Interface variants of a nanobody designed against a ribonuclease P protein

A tryptophan on a β-strand was the most distinctive residue of the site on the target, the ribonuclease P protein component from Flavobacteriales. The binder was a 118-residue nanobody. All structures and binding changes described here were computed from predicted interfaces, not measured.

Target sequence: MSYTYPKSERLKSKKDITSLFEKGKWQTCGNIRLIFTEAGASKIGVSVSKRYFKKATDRNRVKRLLRECYRLNKELFHQKFGATPHAMIFWVSAEMPKKYQLVEEDFIKLCKK

Starting nanobody: EVQLVESGGGLVQPGGSLTLSCAASGFFFGIISMAWYRQAPGKKRELVAGIFAAGFLLYMDSVKGRFTISRDNAKNSVYLQMNSLRAEDTAVYYCAASGLGERGFLYWGQGTLVTVSS

The two are predicted to dock like this:
Amino acid sequence: MSYTYPKSERLKSKKDITSLFEKGKWQTCGNIRLIFTEAGASKIGVSVSKRYFKKATDRNRVKRLLRECYRLNKELFHQKFGATPHAMIFWVSAEMPKKYQLVEEDFIKLCKK
Amino acid sequence: EVQLVESGGGLVQPGGSLTLSCAASGFFFGIISMAWYRQAPGKKRELVAGIFAAGFLLYMDSVKGRFTISRDNAKNSVYLQMNSLRAEDTAVYYCAASGLGERGFLYWGQGTLVTVSS
């Protein structure tokens, strides 16, 4: 299993994002929230709202942790959400995660529910 | 059960402004996204603006910069500020909501008519 997260796998198109939010199913575990839908190709995005972190650098730090969780756990993710989903992964807490493993714990639990 | 009630529609001249309001009442357990849709005569209903989990915002391209969606969680309400209105904005506007664990939008208001005409 590849541990990459290439540009081709990133959810970017406004059309695809809009369709995802209109049709997708919401799930949550701890401080991670996910929306997903079945699609024709795996396209994954991450998001952190200004309501949780005002500084862009803080938001980007958390986004990197979410991307790392996906990159290192792609097999678990796709076992739960399918081979070709569109999905967006959110951090929903104002508390900055102190270490990667705390984010990964919630991510893995989300994939195993 | 959640009920959505829209208000604020009406007749306005091109270039004018309106504020739409949508109040959620009833059991408010688990609503995580709210949105405004519109449907013009002979057209499919389309997403105008949405405020989703974690404060993620979406706007259709033709309204971006003119419309602003906002949410008051204490009042379980969503608002659509519509500025620089155009004839093509004429439609029935619907409030919609979704909850955790649900697919798509399951709760819909009755709609409020916005008419932009000279």
């Amino acid at each position: 299993m590849s541990y990459t997260y290439p540009k081709s796998e990133r959810l970017k198109s406004k059309k695809d994002i809009t369709s995802l939010f209109e049709k997708g199913k919401w799930q949550t575990c701890g401080n991670i929230r996910l929306i997903f839908t079945e699609a024709g190709a795996s396209k994954i995005g991450v998001s952190v709202s200004k309501r949780y972190f005002k500084k862009a650098t803080d938001r980007n730090r958390v986004k990197r942790l979410l991307r790392e969780c996906y990159r290192l756990n792609k097999e678990l993710f796709h076992q739960k959400f399918g081979a070709t989903p569109h999905a967006m992964i959110f951090w929903v807490s104002a508390e900055m995660p102190k270490k990667y493993q705390l984010v990964e714990e919630d991510f893995i639990k989300l994939c195993k529910k | 059960e959640v009920q959505l009630v829209e208000s604020g529609g009406g007749l306005v001249q091109p270039g004018g402004s309106l504020t739409l309001s949508c109040a959620a009442s009833g059991f408010f357990f688990g609503i995580i996204s709210m949105a405004w849709y519109r449907q013009a005569p002979g057209k499919k209903r389309e997403l105008v603006a949405g405020i989703f989990a974690a404060g993620f915002l979406l706007y259709m391209d033709s309204v971006k910069g003119r419309f602003t969606i906002s949410r008051d969680n204490a009042k379980n309400s969503v608002y659509l500020q519509m500025n620089s209105l155009r004839a093509e904005d004429t439609a029935v506007y619907y409030c919609a909501a979704s909850g955790l664990g649900e697919r798509g939008f399951l709760y819909w208001g009755q709609g409020t008519l916005v008419t932009v005409s000279s």

Numbering ran sequentially along each chain, without an antibody scheme. Initially, that tryptophan, target W26, was surrounded by all three binding loops: I32 of CDR1, F52 and A53 of CDR2, and L100 of CDR3. Binder F56 covered a hydrophobic patch of target I17, F21, M88 and F90. Each round edited the working design, the best so far, and was compared with it.

1. S33R in CDR1 and F52I in CDR2 sharply lowered predicted affinity. Binder S33 had grazed target W26, while F52 had rested against target F21 and W26. The variant could not be placed reliably, leaving its contacts unknown. Arginine may have crowded the tryptophan, and isoleucine may have substituted poorly for a flat ring among aromatic neighbours. Neither edit was kept.

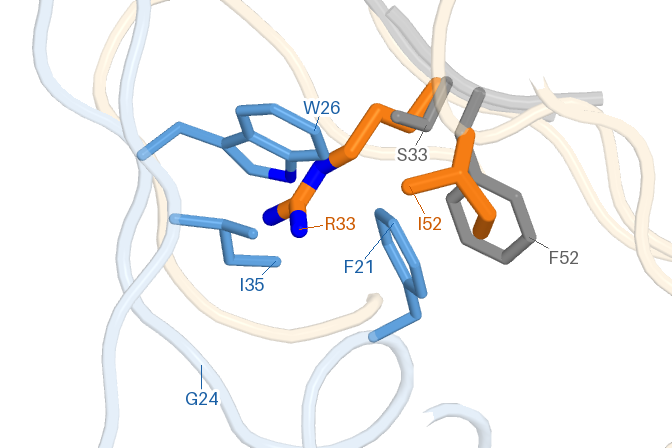
Binder S33R and F52I laid onto the earlier pose near target F21 and W26, with old side chains gray, new ones orange and target residues blue. Each close-up shows one of several predicted models, with close polar atoms joined by dashes; only those that persist from model to model count as bonds in the text.

2. The CDR2 variant A54N/G55D behaved as an improved binder in the model. Binder A54 had touched target F90 and hydrogen-bonded through its backbone to target S49; N54 bonded to target Y52 instead. Where G55 had only skimmed the surface, D55 hydrogen-bonded to target S49 and lay against target R51. Polar side chains plausibly suited this polar, positively charged loop. Both edits were carried forward.

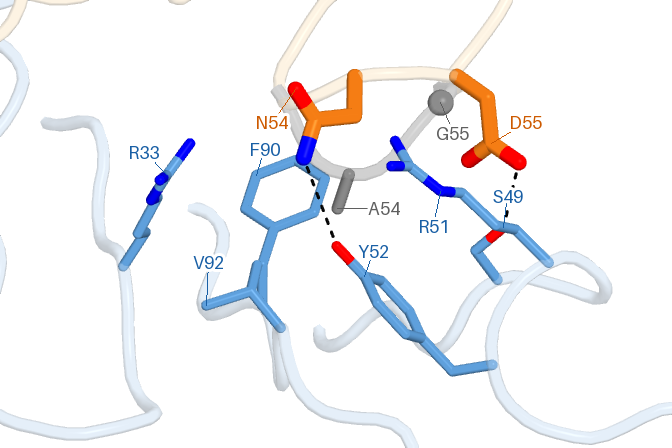
Binder A54N and G55D with target S49, R51, Y52 and F90.

3. With I32M in CDR1 and F56Y in CDR2, predicted engagement with the target intensified. Binder M32 met target W26 and R33, as isoleucine had. Binder Y56 kept an aromatic ring on target I17, F21, M88 and F90, but lost a contact with target S47. These similar contacts did not explain the gain. Both edits entered the working design.

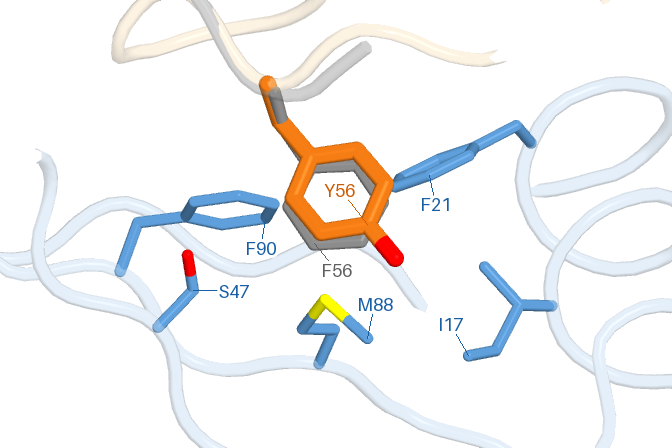
Binder F56Y with target I17, F21, S47, M88 and F90.

4. With L58Y in CDR2 and G101A and E102M in CDR3, the modelled hold on the target loosened greatly. Binder L58 had leaned on helical target residues K14 and T18, G101 had shared a backbone hydrogen bond with target W26, and E102 had been peripheral. No dependable pose emerged. Tyrosine may have been too bulky beside the helix, but its effect was not isolated. All three edits were dropped.

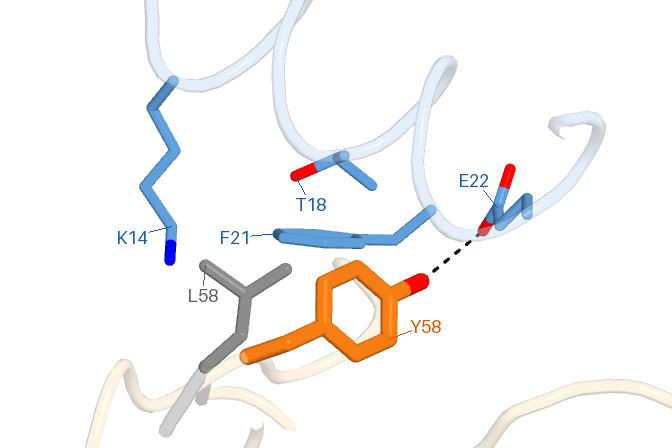
Binder L58Y with target K14, T18, F21 and E22.

5. F52Y in CDR2 and G104V in CDR3 cut predicted affinity steeply. Binder F52 had contacted target F21, and G104 had bonded backbone to backbone with target G24; the variant's placement was uncertain. The added hydroxyl may have fitted badly in a nonpolar spot, or branched valine may have obstructed the close approach that glycine allowed. The working design stood.

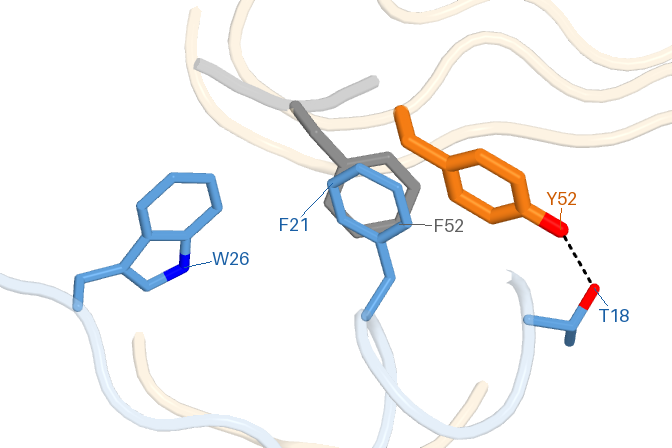
Binder F52Y with target T18, F21 and W26.

6. The CDR3 variant E102N/G104K was predicted to be a severely compromised binder. Binder K104 lay against target E22, but glycine's backbone bond to target G24 was gone, while position 102 stayed marginal. The pose shifted, and binder M32 left target W26 and R33. Placing lysine near an acid apparently could not repay the lost backbone pairing. Both edits were discarded.

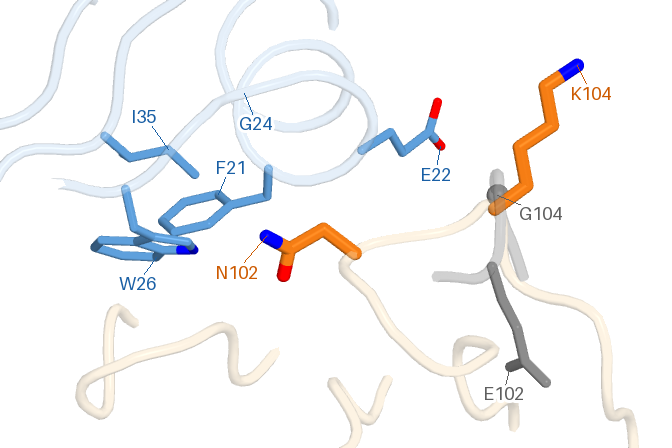
Binder E102N and G104K near target F21, E22, G24 and W26, with the old binder laid onto the new pose.

7. With L58I in CDR2 and S98R in CDR3, computed engagement faded markedly. Binder position 58 moved from target K14 and T18 to target I17, T18 and F21. Whereas S98 had only brushed target W26, R98 hydrogen-bonded to the target backbone at F21, E22 and G24. However, binder M32 lost target W26 and R33, and binder S33 lost its bond to target W26. The new bonds may have come at the expense of CDR1 packing. Neither edit was retained.

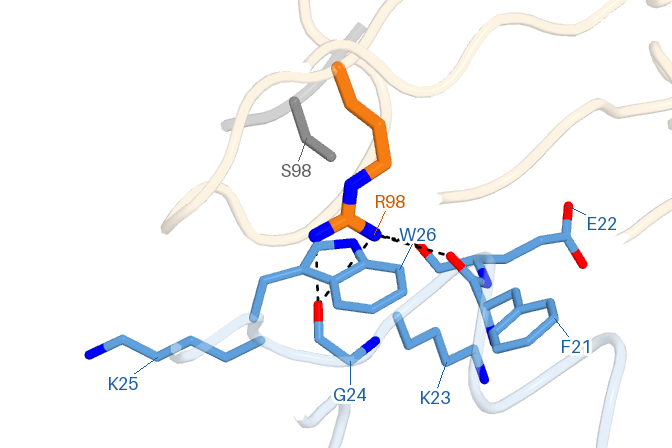
Binder S98R with target F21, E22, G24 and W26.

8. With F52Y and Y56R in CDR2, the predicted hold became far looser. Both original rings had touched target F21, and binder Y56 had also covered target I17, M88 and F90. No trustworthy pose was obtained. A charged arginine probably suited this hydrophobic patch poorly, although F52Y, shared with round 5, could also have been responsible. The pair was set aside.

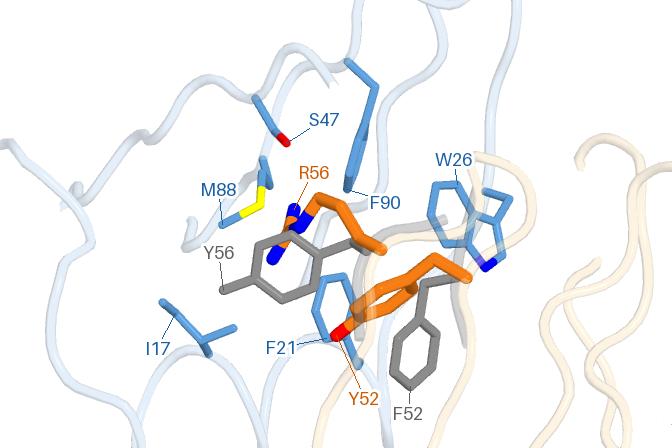
Binder F52Y and Y56R laid onto the earlier pose near target I17, F21, W26, M88 and F90.

9. S33G in CDR1 and A53V in CDR2 raised predicted affinity. Binder G33 gave up serine's hydrogen bond to target W26, while V53 kept alanine's contacts with target W26 and F90 and also reached target R33. Among other adjustments, binder N54 gained a bond to the backbone of target W91, and binder L58 moved onto target F21. Valine may have filled the space between the aromatic rings better, though the edits were not separated. Both were kept.

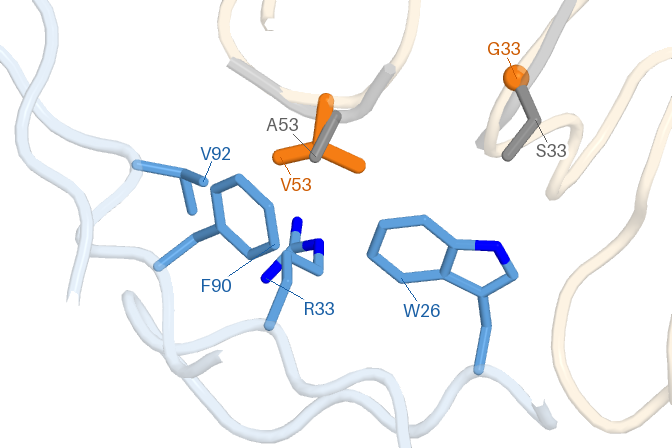
Binder S33G and A53V with target W26, R33, F90 and V92.

10. The variant with M32E in CDR1 and R103L in CDR3 behaved as a much poorer binder in the model. Binder E32 stayed on target W26 and added a salt bridge to target R33, but binder D55 lost its bridge to target R51. Binder L103 still touched target K25, yet lacked the charge that had paired with target E38 in the starting design. The new ion pair seemingly did not cover these costs, and both edits were dropped.

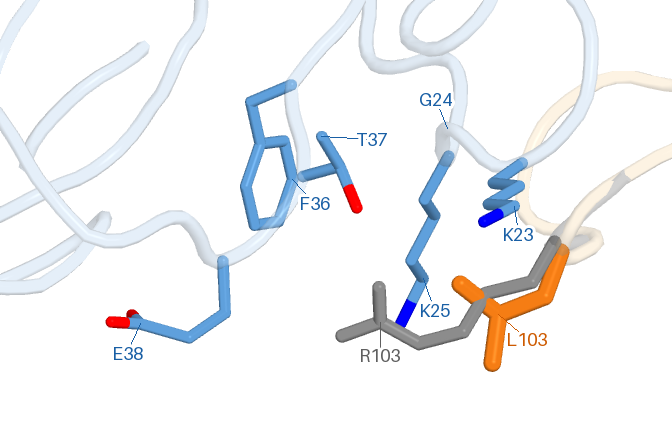
Binder R103L with target K25, F36 and E38.

11. With M32Y in CDR1 and G104W in CDR3, predicted engagement fell sharply. Binder Y32 kept methionine's contact with target W26 and also met target R33. Binder W104 rested on target K23 without the backbone bond to target G24, and binder L100 lost target W26. Together with rounds 5 and 6, this suggested that position 104 needed glycine, although it was never edited alone. Neither edit was adopted.

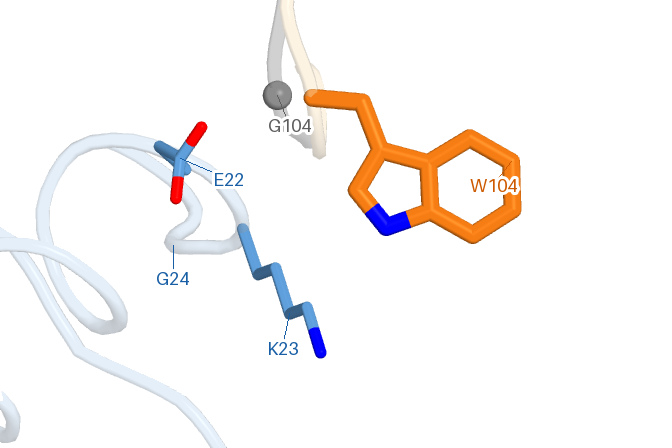
Binder G104W with target E22, K23 and G24.

12. With L100E and E102G in CDR3, the modelled hold was essentially unchanged. Binder L100 had lain along target W26, Q27 and T28; E100 lost the Q27 contact but hydrogen-bonded to the side chain and backbone of target T28. Binder position 102 remained peripheral. Target W26 gained a bond from binder S98, while losing its F52 contact and G101 backbone bond. Gains and losses appeared to cancel, and the working design was retained.

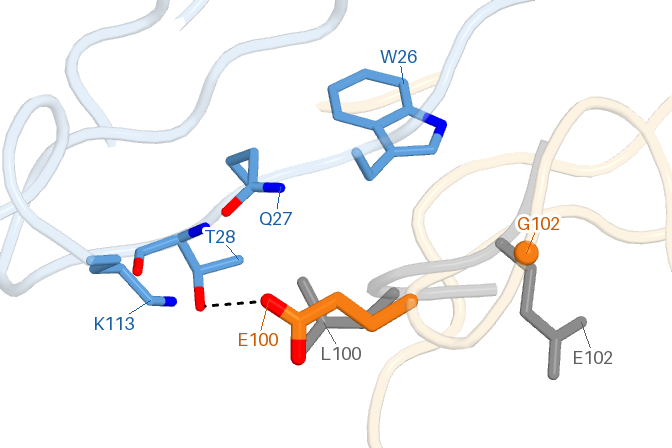
Binder L100E and E102G with target W26, Q27 and T28.

13. N54A in CDR2, with G99V and L106P in CDR3, increased computed affinity. Binder A54 preserved the backbone bond to target S49 and the contact with target Y52, losing only the S49 packing and the bond to target W91. Binder position 99 still just grazed target W26, and position 106 had no persistent contact before or after. The contacts did not account for the gain; valine and proline might have stiffened CDR3. All three edits were carried forward.

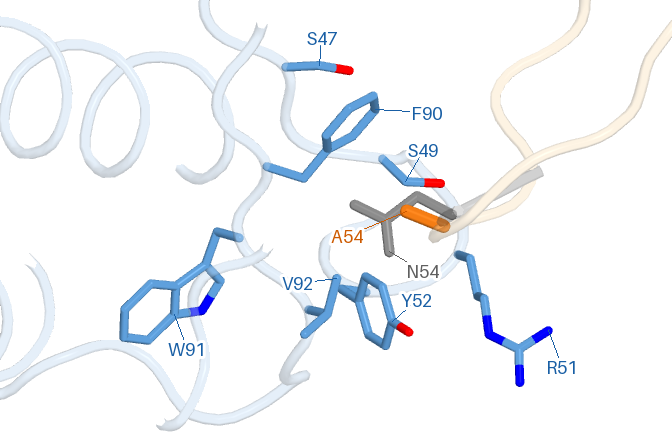
Binder N54A with target S49, Y52 and W91.

14. The CDR3 variant G101Q/E102L was predicted to bind about as well as the working design. Binder Q101 preserved the backbone bond to target W26 and added a hydrogen bond to target Q27, while L102, like glutamate, only skimmed target G24, K25 and W26. Binder M32 lost target R33. Both edited positions thus seemed tolerant, which pointed toward L58Y as the likelier problem in round 4. The edits were not kept.

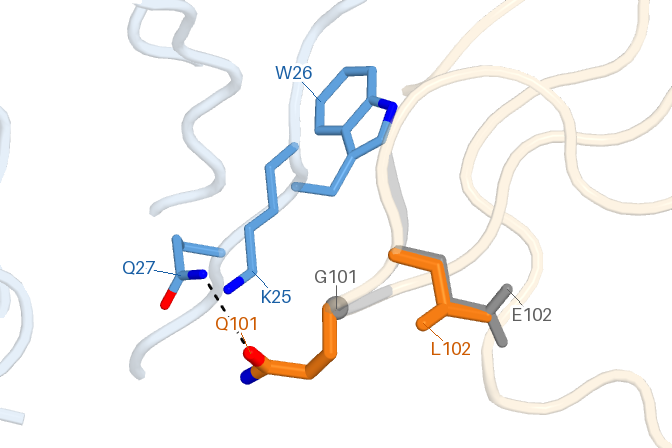
Binder G101Q and E102L with target K25, W26 and Q27.

15. With V53L and D55W in CDR2, predicted engagement remained steady. Binder L53 added target R33 to valine's contacts with target W26 and F90. Binder W55 exchanged the salt bridge to target R51 for broad packing over target S47, V48, S49, R51, Y52 and F90, while binder A54 lost its contacts with that loop. The large ring apparently only replaced what it displaced, and the working design stood.

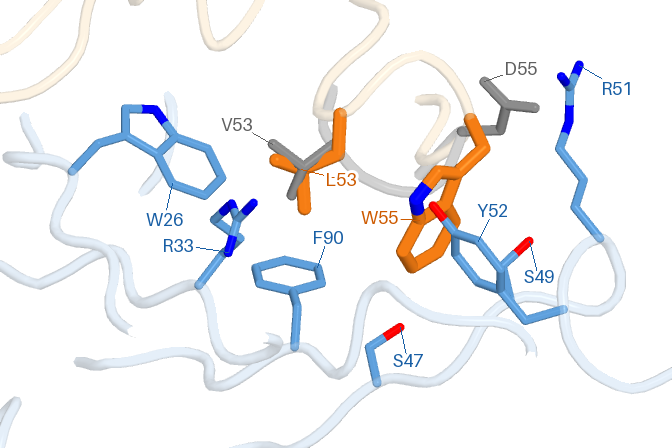
Binder V53L and D55W with target W26, R33, S49, R51, Y52 and F90.

16. With V53M in CDR2 and R103H in CDR3, the computed hold loosened. Binder M53 stayed on target W26 but traded target F90 for R33. Binder H103 kept the contact with target K25 and lost the salt bridge to target E38, as might be expected of a shorter, mostly neutral side chain. Either loss could have outweighed a new backbone bond between binder G104 and target K23. Both edits were discarded.

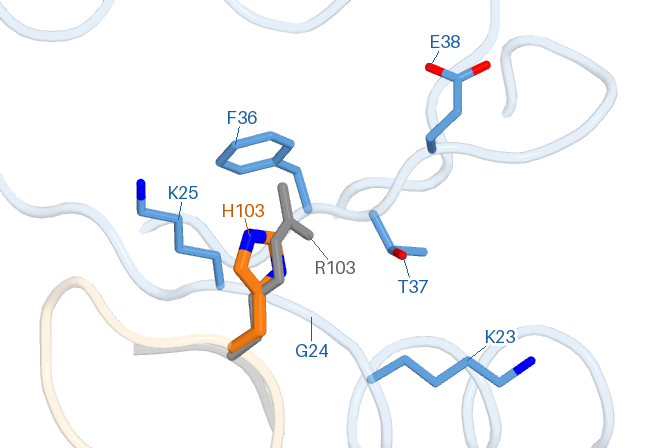
Binder R103H with target K23, K25 and E38.

The best design overall was that of round 13, which had a confidently modelled interface and far better predicted binding than the start. It carried I32M, S33G, A53V, G55D, F56Y, G99V and L106P, with position 54 back at alanine.

Final nanobody: EVQLVESGGGLVQPGGSLTLSCAASGFFFGIMGMAWYRQAPGKKRELVAGIFVADYLLYMDSVKGRFTISRDNAKNSVYLQMNSLRAEDTAVYYCAASVLGERGFPYWGQGTLVTVSS

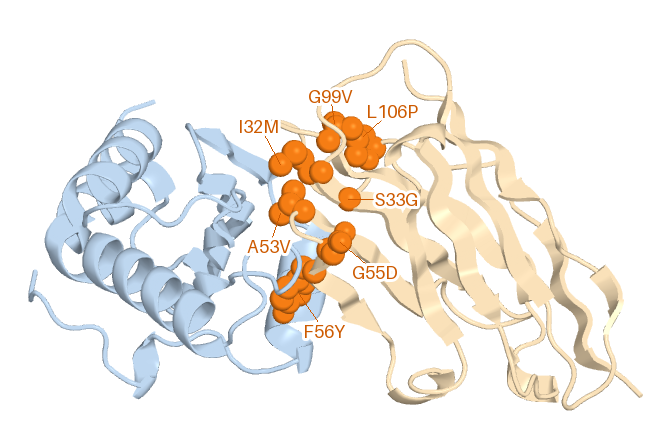
The final complex, with the target pale blue, the binder pale orange and side chains that differ from the start as orange spheres.

The predictions favored a binder that surrounded target W26 with nonpolar side chains, here M32, F52, V53 and L100, and laid an aromatic ring at position 56 over target I17, F21, M88 and F90, with binder L58 alongside. Complementary charges bordered this core: binder D55 met target R51, binder R103 met target E38, and framework D61 met target K14. Framework Y37 hydrogen-bonded to target E22, and the CDR3 backbone at positions 101 and 104 paired with target W26 and G24.

Binder positions 100 to 102 accepted some substitutions, and tryptophan at 55 was tolerated alongside leucine at 53. The predictions disfavored variants that replaced binder G104, F52, L58 or R103, or that put a charge at binder positions 32, 33, 56 or 98, although these edits were all made in combination. Overall, they favored preserving the aromatic packing and the G104 backbone bond over adding polar contacts at their expense.